The target was a bacterial SAP domain-containing protein, or possibly one domain of it.

Target sequence: MSNYIELEDYDRKLIDDSLRNMMKENDRSGSGTREELTRKYYQDINVTLFELRLKIQSPDLDSKKYKDLSLSDLKLIKSCILGLDDSNHQKSLVEQDEIEYYKRCKLQMSALLEKISAIEQHTMYSGLL

Its site was mostly helical. Target residues V47, F50 and L54 formed a hydrophobic strip, bordered by polar and charged residues such as D16, R20, D44, E51 and R53 and by a loop carrying S58, P59 and D60.

The starting design was a 91-residue minibinder: SDLDFSGGASGSVSEDGTTLSFRSYAPDSSDRDRRLEVEYDKSTKKFTYKESSMDRYELVSAGNDALDFFEQYADEEDQYRIVEEIARRLR

Backbone model:
Amino acid sequence: MSNYIELEDYDRKLIDDSLRNMMKENDRSGSGTREELTRKYYQDINVTLFELRLKIQSPDLDSKKYKDLSLSDLKLIKSCILGLDDSNHQKSLVEQDEIEYYKRCKLQMSALLEKISAIEQHTMYSGLL
Amino acid sequence: SDLDFSGGASGSVSEDGTTLSFRSYAPDSSDRDRRLEVEYDKSTKKFTYKESSMDRYELVSAGNDALDFFEQYADEEDQYRIVEEIARRLR
């Protein structure tokens, strides 16, 4: 019997923050370009990210289970977490009086990435059965 | 208190704290035809959703801002109901 890897309420909030951050960056990138195809590219990604935000906040998504998240969802979540971590790293280079806060944030992101990667592996393994 | 919305979006809480109101107009629109309005009354649990003439991308942007507004101001118990009502309309 496989062990469940749990997404705590804290984990869900952090995932949602990561998705929201990516959507805001994409909005900024899309509005900053004059190329329609590039703008639509960011808009299409934001449709996908919004649908994932709805999944993460859904009351049907059991916080102790991950079965409603596809492999595609999990890979996108990891990409967004890495994006937020990079944004925080860049801020830490400028906001020296907040270094301890950003160190704590980095530890939290690393722990969450480990959880998401473990869920991803479990999903891949279960799909083979 | 002040969420970072896209242009044309705003949210408010009524004076007595019971009515949460969100409104968003499509970007670059000076008329009021392309909009999303979402209201929730905490005492009656009444959800009101009005949408007019927004395309899919505009709805996603407005919906994203609406989720942020209700996540901050709605009670935890009510948030999932509000999310489900929004999701039902935007899918």
């Amino acid at each position: 019997m496989s062990n469940y890897i749990e997404l705590e309420d804290y984990d869900r909030k952090l995932i949602d923050d990561s998705l929201r951050n990516m959507m805001k960056e994409n909005d900024r990138s899309g509005s900053g370009t004059r190329e329609e195809l590039t703008r639509k590219y960011y808009q299409d990604i934001n449709v996908t990210l919004f649908e994932l935000r709805l999944k993460i906040q859904s009351p049907d998504l059991d916080s102790k289970k991950y079965k409603d998240l596809s492999l595609s969802d999990l890979k996108l979540i990891k990409s967004c977490i890495l994006g937020l971590d990079d944004s925080n790293h860049q801020k830490s280079l400028v906001e020296q009086d907040e270094i301890e806060y950003y160190k704590r944030c980095k530890l939290q992101m690393s722990a969450l990435l480990e959880k998401i990667s473990a869920i991803e592996q479990h999903t891949m393994y279960s799909g083979l059965l | 208190s002040d969420l970072d919305f896209s242009g044309g979006a705003s949210g408010s809480v009524s004076e007595d704290g019971t009515t949460l109101s969100f409104r968003s107009y499509a970007p670059d629109s000076s008329d009021r035809d392309r909009r999303l309005e979402v209201e929730y009354d905490k005492s009656t649990k009444k959800f009101t959703y009005k949408e007019s003439s927004m395309d899919r991308y505009e709805l996603v942007s407005a919906g994203n801002d609406a989720l942020d507004f209700f996540e901050q101001y709605a009670d935890e118990e009510d948030q999932y109901r509000i999310v489900e009502e929004i999701a039902r309309r935007l899918r």

It faced the site mainly with two helices. All structures and outcomes here were computed predictions, untested by experiment. Each variant was made from the running best and compared with it, and substitutions always refer to the binder.

L67I changed a first-helix leucine that packed against the target's F50, R53 and L54. The variant was a poorer predicted binder. Isoleucine kept only F50, and binder Y80 lost the target's P59. Branching close to the backbone probably suited this helical position less well.

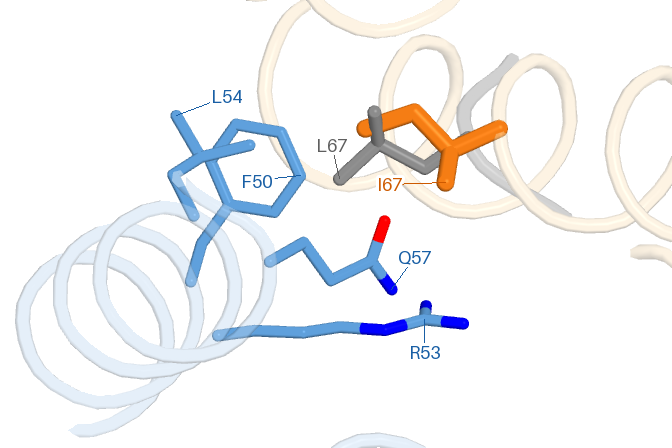
L67I near target F50, R53, L54 and Q57, with the old side chain gray, the new one orange and target residues blue. These views use one predicted model apiece and draw its polar contacts as dashes; the text counts only contacts that most of the models share.

M54P+Y57R altered a loop methionine with no steady target contact and a first-helix tyrosine that lay against the target's Q43, D44 and V47, hydrogen bonding to D44. The result was a far poorer predicted binder, with no reliable placement on the target. Losing the aromatic ring or stiffening the loop could have been responsible.

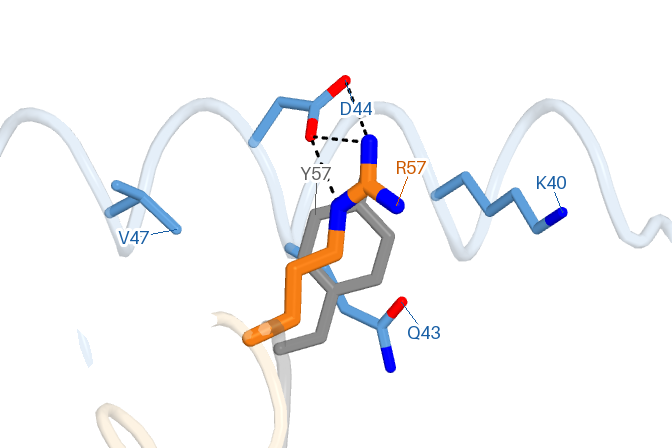
Y57R with target K40, Q43, D44 and V47.

V60A+N64S+E84S shortened three interface side chains. In the first helix, V60 had packed on target V47 and F50, while N64 touched M23 and F50 and hydrogen bonded to R53. In the second, E84 hydrogen bonded to target S58 and rested on P59, close to the acidic D60.

This was a better predicted binder and became the running best. Binder A60 kept its packing, S64 kept F50 and the R53 bond, and S84 kept P59, although binder R56 and E71 lost salt bridges. Smaller residues may have let the helices settle, or removing the glutamate may have eased repulsion, but no substitution could be credited alone.

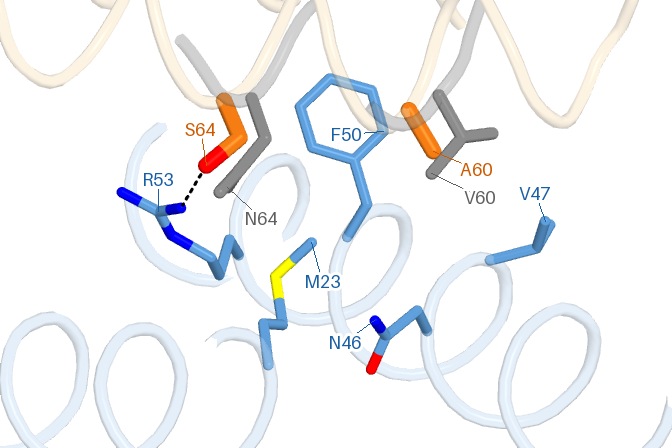
V60A and N64S among target M23, N46, V47, F50 and R53.

D68Q replaced a first-helix aspartate that formed salt bridges with the target's R20 and R53 but also sat near its D16. The change gave a better predicted binder and was carried forward. Glutamine merely grazed target K24, while binder R56 regained its salt bridge to target E51 and binder R91 hydrogen bonded to target S58. Perhaps repulsion from D16 and the cost of stripping water from a charge had outweighed the aspartate's salt bridges.

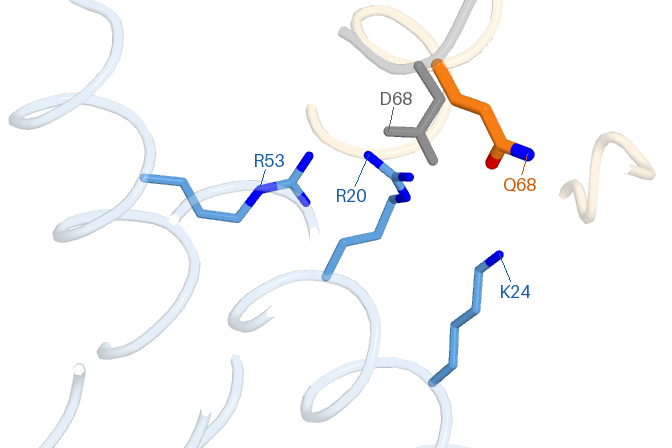
D68Q beside target R20, K24 and R53.

In Y57L+A60D+V83L, the tyrosine had hydrogen bonded to target K40 and D44 and packed on Q43 and V47. The alanine had sat on target V47 and F50, and the second-helix valine on Q57. This variant was a far poorer predicted binder and could not be docked with confidence. Pressing a charge into the hydrophobic strip was a plausible cause, as was losing the tyrosine.

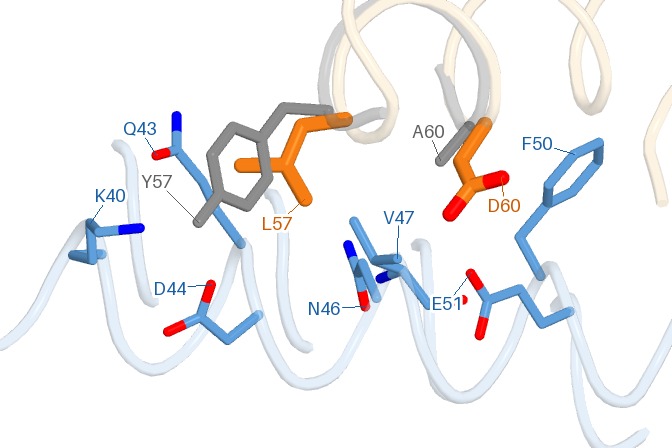
A60D and Y57L laid onto the earlier design's pose, with target K40, Q43, D44, N46, V47, F50 and E51.

S6A+F70L changed a loop serine and a first-helix phenylalanine, neither in steady contact with the target. A poorer predicted binder resulted. The new residues also stayed clear, but binder A87 lost target Q57 and binder R91 lost target L54. The effect was presumably indirect, perhaps through the binder's own packing.

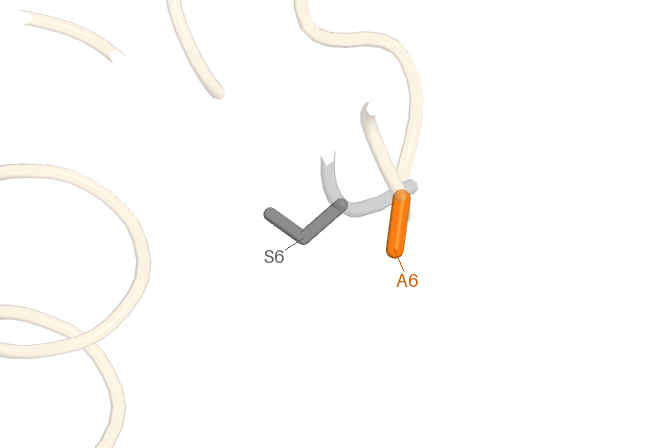
S6A, with no target residue close enough to draw.

D4I+L59Y+Q68P replaced a strand aspartate paired with target K24 and two first-helix residues that only brushed the target, L59 at F50 and Q68 at K24. The combination was a far poorer predicted binder, with no dependable bound arrangement. Proline cannot donate the backbone hydrogen bond a helix needs, making it a likely culprit, though the other changes may have contributed.

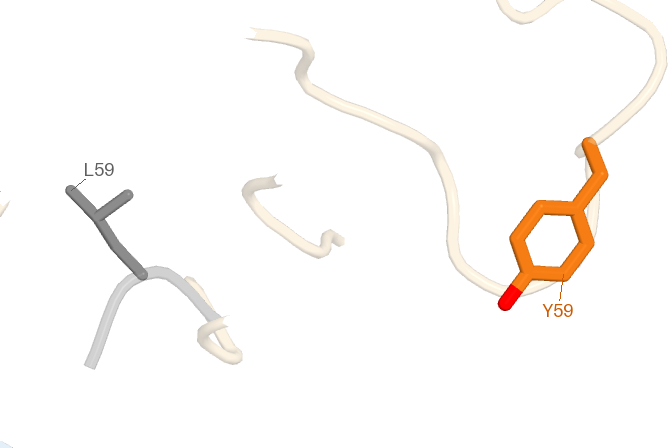
L59Y laid onto the earlier design's pose, with no target residue close enough to draw.

R56Y+E71K+R91K changed three charged residues. In the first helix, R56 had packed on target V47 and paired with E51, and E71 had paired with target K13 near D16. The terminal R91 had touched target L54 and S58. As a predicted binder the variant was about equal, and it was not kept. Binder Y56 retained V47, K71 formed salt bridges with target D16 and D17, and K91 lost steady contact. Gains and losses may have cancelled.

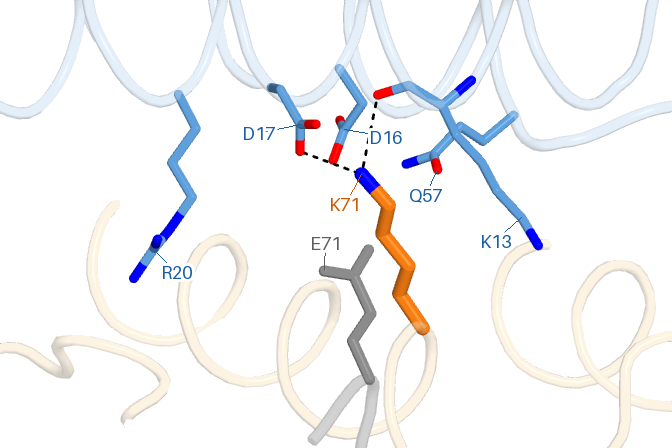
E71K with target K13, D16, D17, R20 and Q57.

S43R+G63L altered a loop serine without steady target contact and a first-helix glycine that scarcely reached target F50. This made a better predicted binder, the new running best. Binder R43 stayed off the target, but L63 packed on F50. Elsewhere, binder Y57 gained target N46 and Y80 hydrogen bonded to target D9, while the binder's C-terminal end lost some packing. Leucine probably both covered the aromatic ring and steadied the helix, although it was never tried alone.

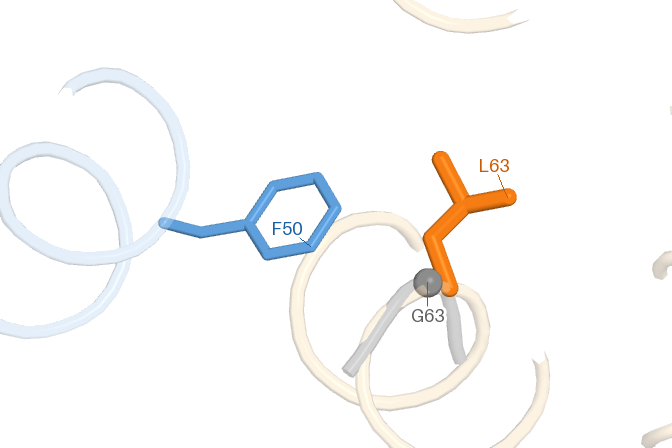
G63L next to target F50.

R88K exchanged a second-helix arginine that had no lasting contact with the target. The variant was neither a better nor a poorer predicted binder, and was set aside. Lysine made no contact either and preserved the charge, which probably explained the tolerance.

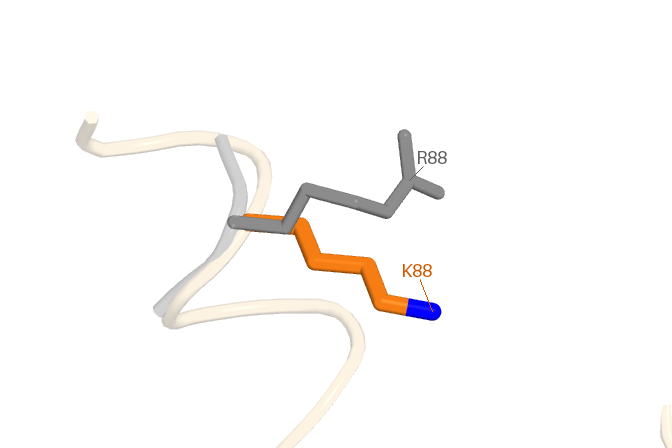
R88K, with no target residue near enough to show.

S6P+Q68D+E71N changed the loop serine and the helical glutamine, both now clear of the target, and a glutamate that paired with target R20 near D16. It was a poorer predicted binder. Binder D68 recovered the salt bridges to target R20 and R53, and N71 grazed Q57, but binder A60 lost target F50 and Y80 lost its bond to D9. The aspartate may have drawn the helix into a less favorable position, though the other substitutions clouded the comparison.

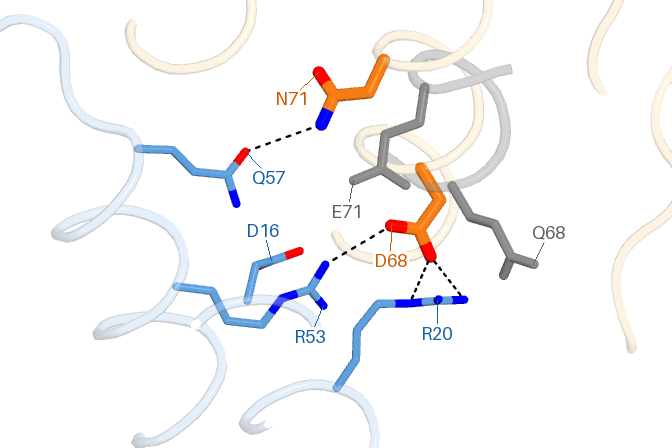
E71N and Q68D with target D16, R20, R53 and Q57.

Y25P+Q68D replaced a strand tyrosine and the same glutamine, neither of which touched the target steadily. This pair gave a far poorer predicted binder. Binder D68 again bridged to target R20 and R53, while binder A60 lost both V47 and F50. Proline made no target contact and may have disturbed the binder's sheet, adding to any cost of the aspartate.

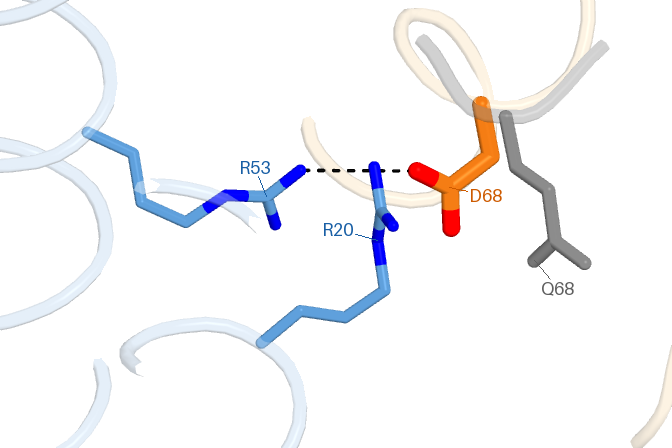
Q68D facing target R20 and R53.

E71N on its own removed the glutamate lying between target R20, its salt-bridge partner, and the like-charged D16. The predicted binder was essentially as good as before, and the running best stood. Asparagine made no steady contact, but binder Q68 now hydrogen bonded to R20, possibly compensating. This suggested that S6P or Q68D had caused the earlier decline with E71N.

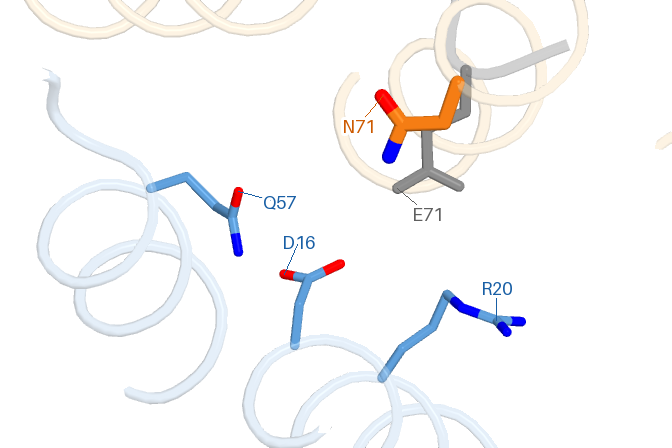
E71N near target D16, R20 and Q57.

A60V+L67F+V83T altered residues along the hydrophobic strip. A60 had touched target V47 and F50, L67 had touched F50, and V83 had touched L54 and Q57. The outcome was a far poorer predicted binder. Binder V60 kept its partners and F67 added target L54, but T83 and binder I86 both lost L54. Extra bulk may have crowded the region around F50, while the more polar threonine probably covered the leucine less well.

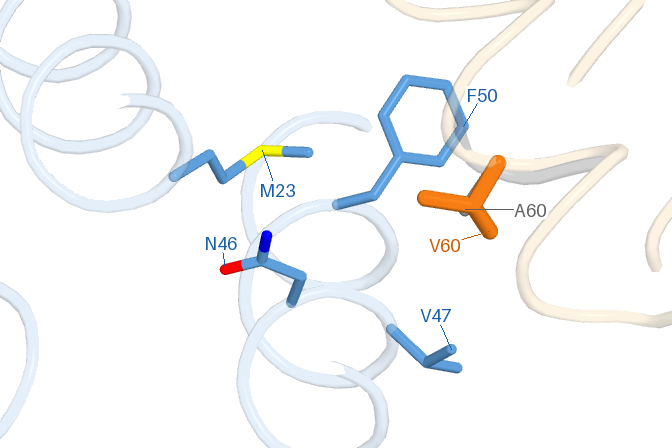
A60V with target M23, N46, V47 and F50.

In Y57Q+Q79N+S84N, the tyrosine had hydrogen bonded to target D27 and packed on Q43 and N46. In the second helix, Q79 had no steady partner and S84 rested on target P59. This too was a far poorer predicted binder. The binder's new glutamine reached target Q43, V47 and D44, N79 stayed clear, and N84 kept P59, while binder Y80 lost target D9 and V83 lost L54. A flexible glutamine may have been a poor substitute for the ring, and asparagines tend to weaken helices.

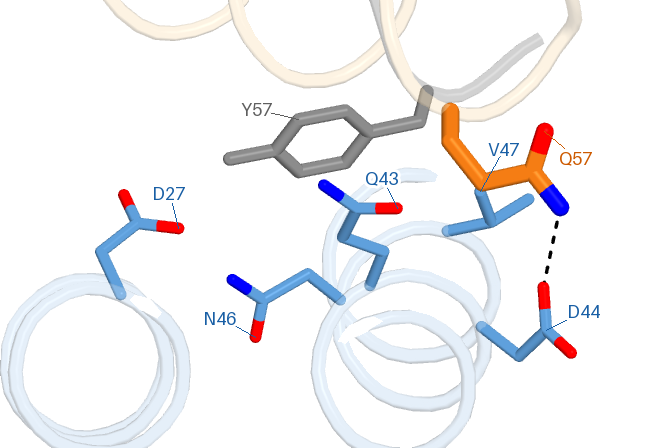
Y57Q among target D27, Q43, D44, N46 and V47.

E76N+Q79E+A87L changed the second helix, where E76 sat near the like-charged target D9, Q79 made no steady contact, and A87 packed on target L54. The variant came out a poorer predicted binder. Binder N76 and E79 stayed off the target and L87 kept L54, but binder I86 lost L54 and Y80 lost its bond to D9. The larger leucine may have pushed the helix away.

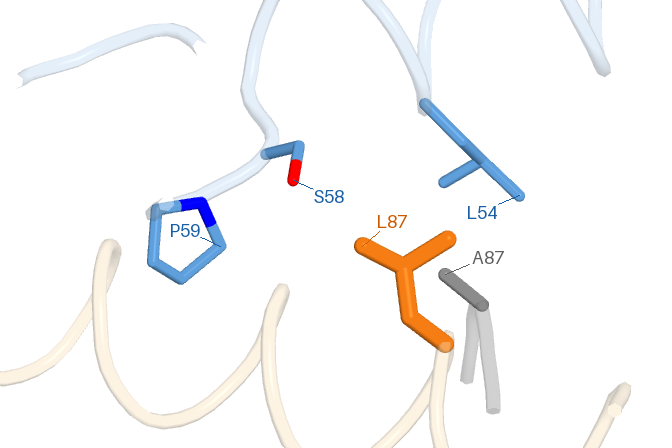
A87L beside target L54, S58 and P59.

S10T+E71N combined a change at a strand serine that had no steady contact with removal of the glutamate paired with target R20. It was a comparable predicted binder and was not adopted. Binder T10 stayed clear, N71 grazed target Q57, and binder Q68 again hydrogen bonded to R20. The salt bridge once more appeared dispensable.

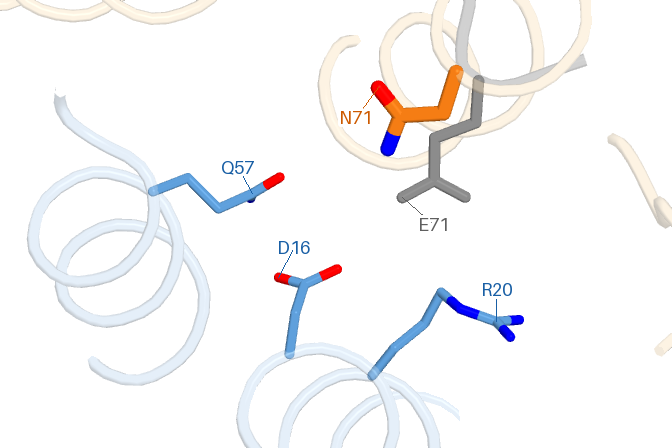
E71N with target D16, R20 and Q57.

E76P replaced the second-helix glutamate near target D9. The variant was about as good a predicted binder as the running best and did not replace it. Proline made no steady contact, while binder V83 gained target S58 and S84 lost P59. The position probably lay close enough to the start of the helix to tolerate proline.

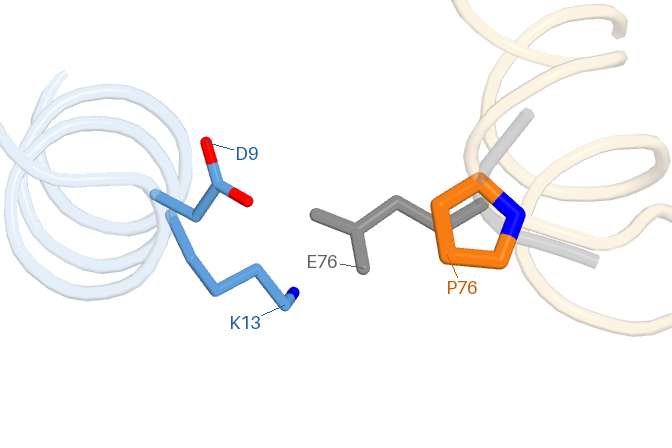
E76P near target D9 and K13.

The best design overall carried V60A+G63L+N64S+D68Q+E84S+S43R. It was a far better predicted binder than the start, with a confidently modelled interface.

Final sequence: SDLDFSGGASGSVSEDGTTLSFRSYAPDSSDRDRRLEVEYDKRTKKFTYKESSMDRYELASALSDALQFFEQYADEEDQYRIVSEIARRLR

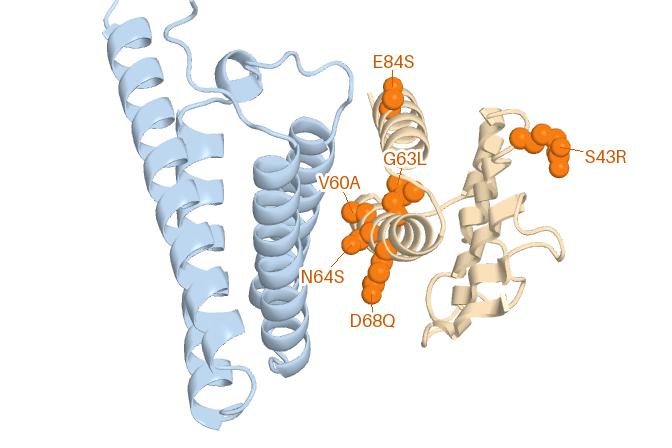
The final complex, with the target pale blue, the binder pale orange and side chains that differ from the start as orange spheres.

The predictions favored close, uncrowded coverage of the target's V47, F50 and L54. Around F50, that meant small residues at binder positions 60 and 64 and leucines at 63 and 67. Over L54, it meant the compact hydrophobic set of binder V83, I86 and A87. Every variant that replaced binder Y57 was a far poorer predicted binder, so tyrosine was the choice to keep, although it was never changed alone.

At the polar rim, the predictions favored neutral glutamine over aspartate at binder position 68, even at the price of salt bridges. The best design also had serine at 84 against the target's loop, Y80 bonded to target D9 and R56 paired with target E51, while positions 71, 76 and 88 tolerated the changes tried. The clearest things to avoid were isoleucine at 67 and aspartate at 68. With less certainty, because they came in combinations, the predictions also disfavored charge or bulk at 60, added bulk at 67 or 87, a polar residue at 83, and proline within a strand or the middle of a helix.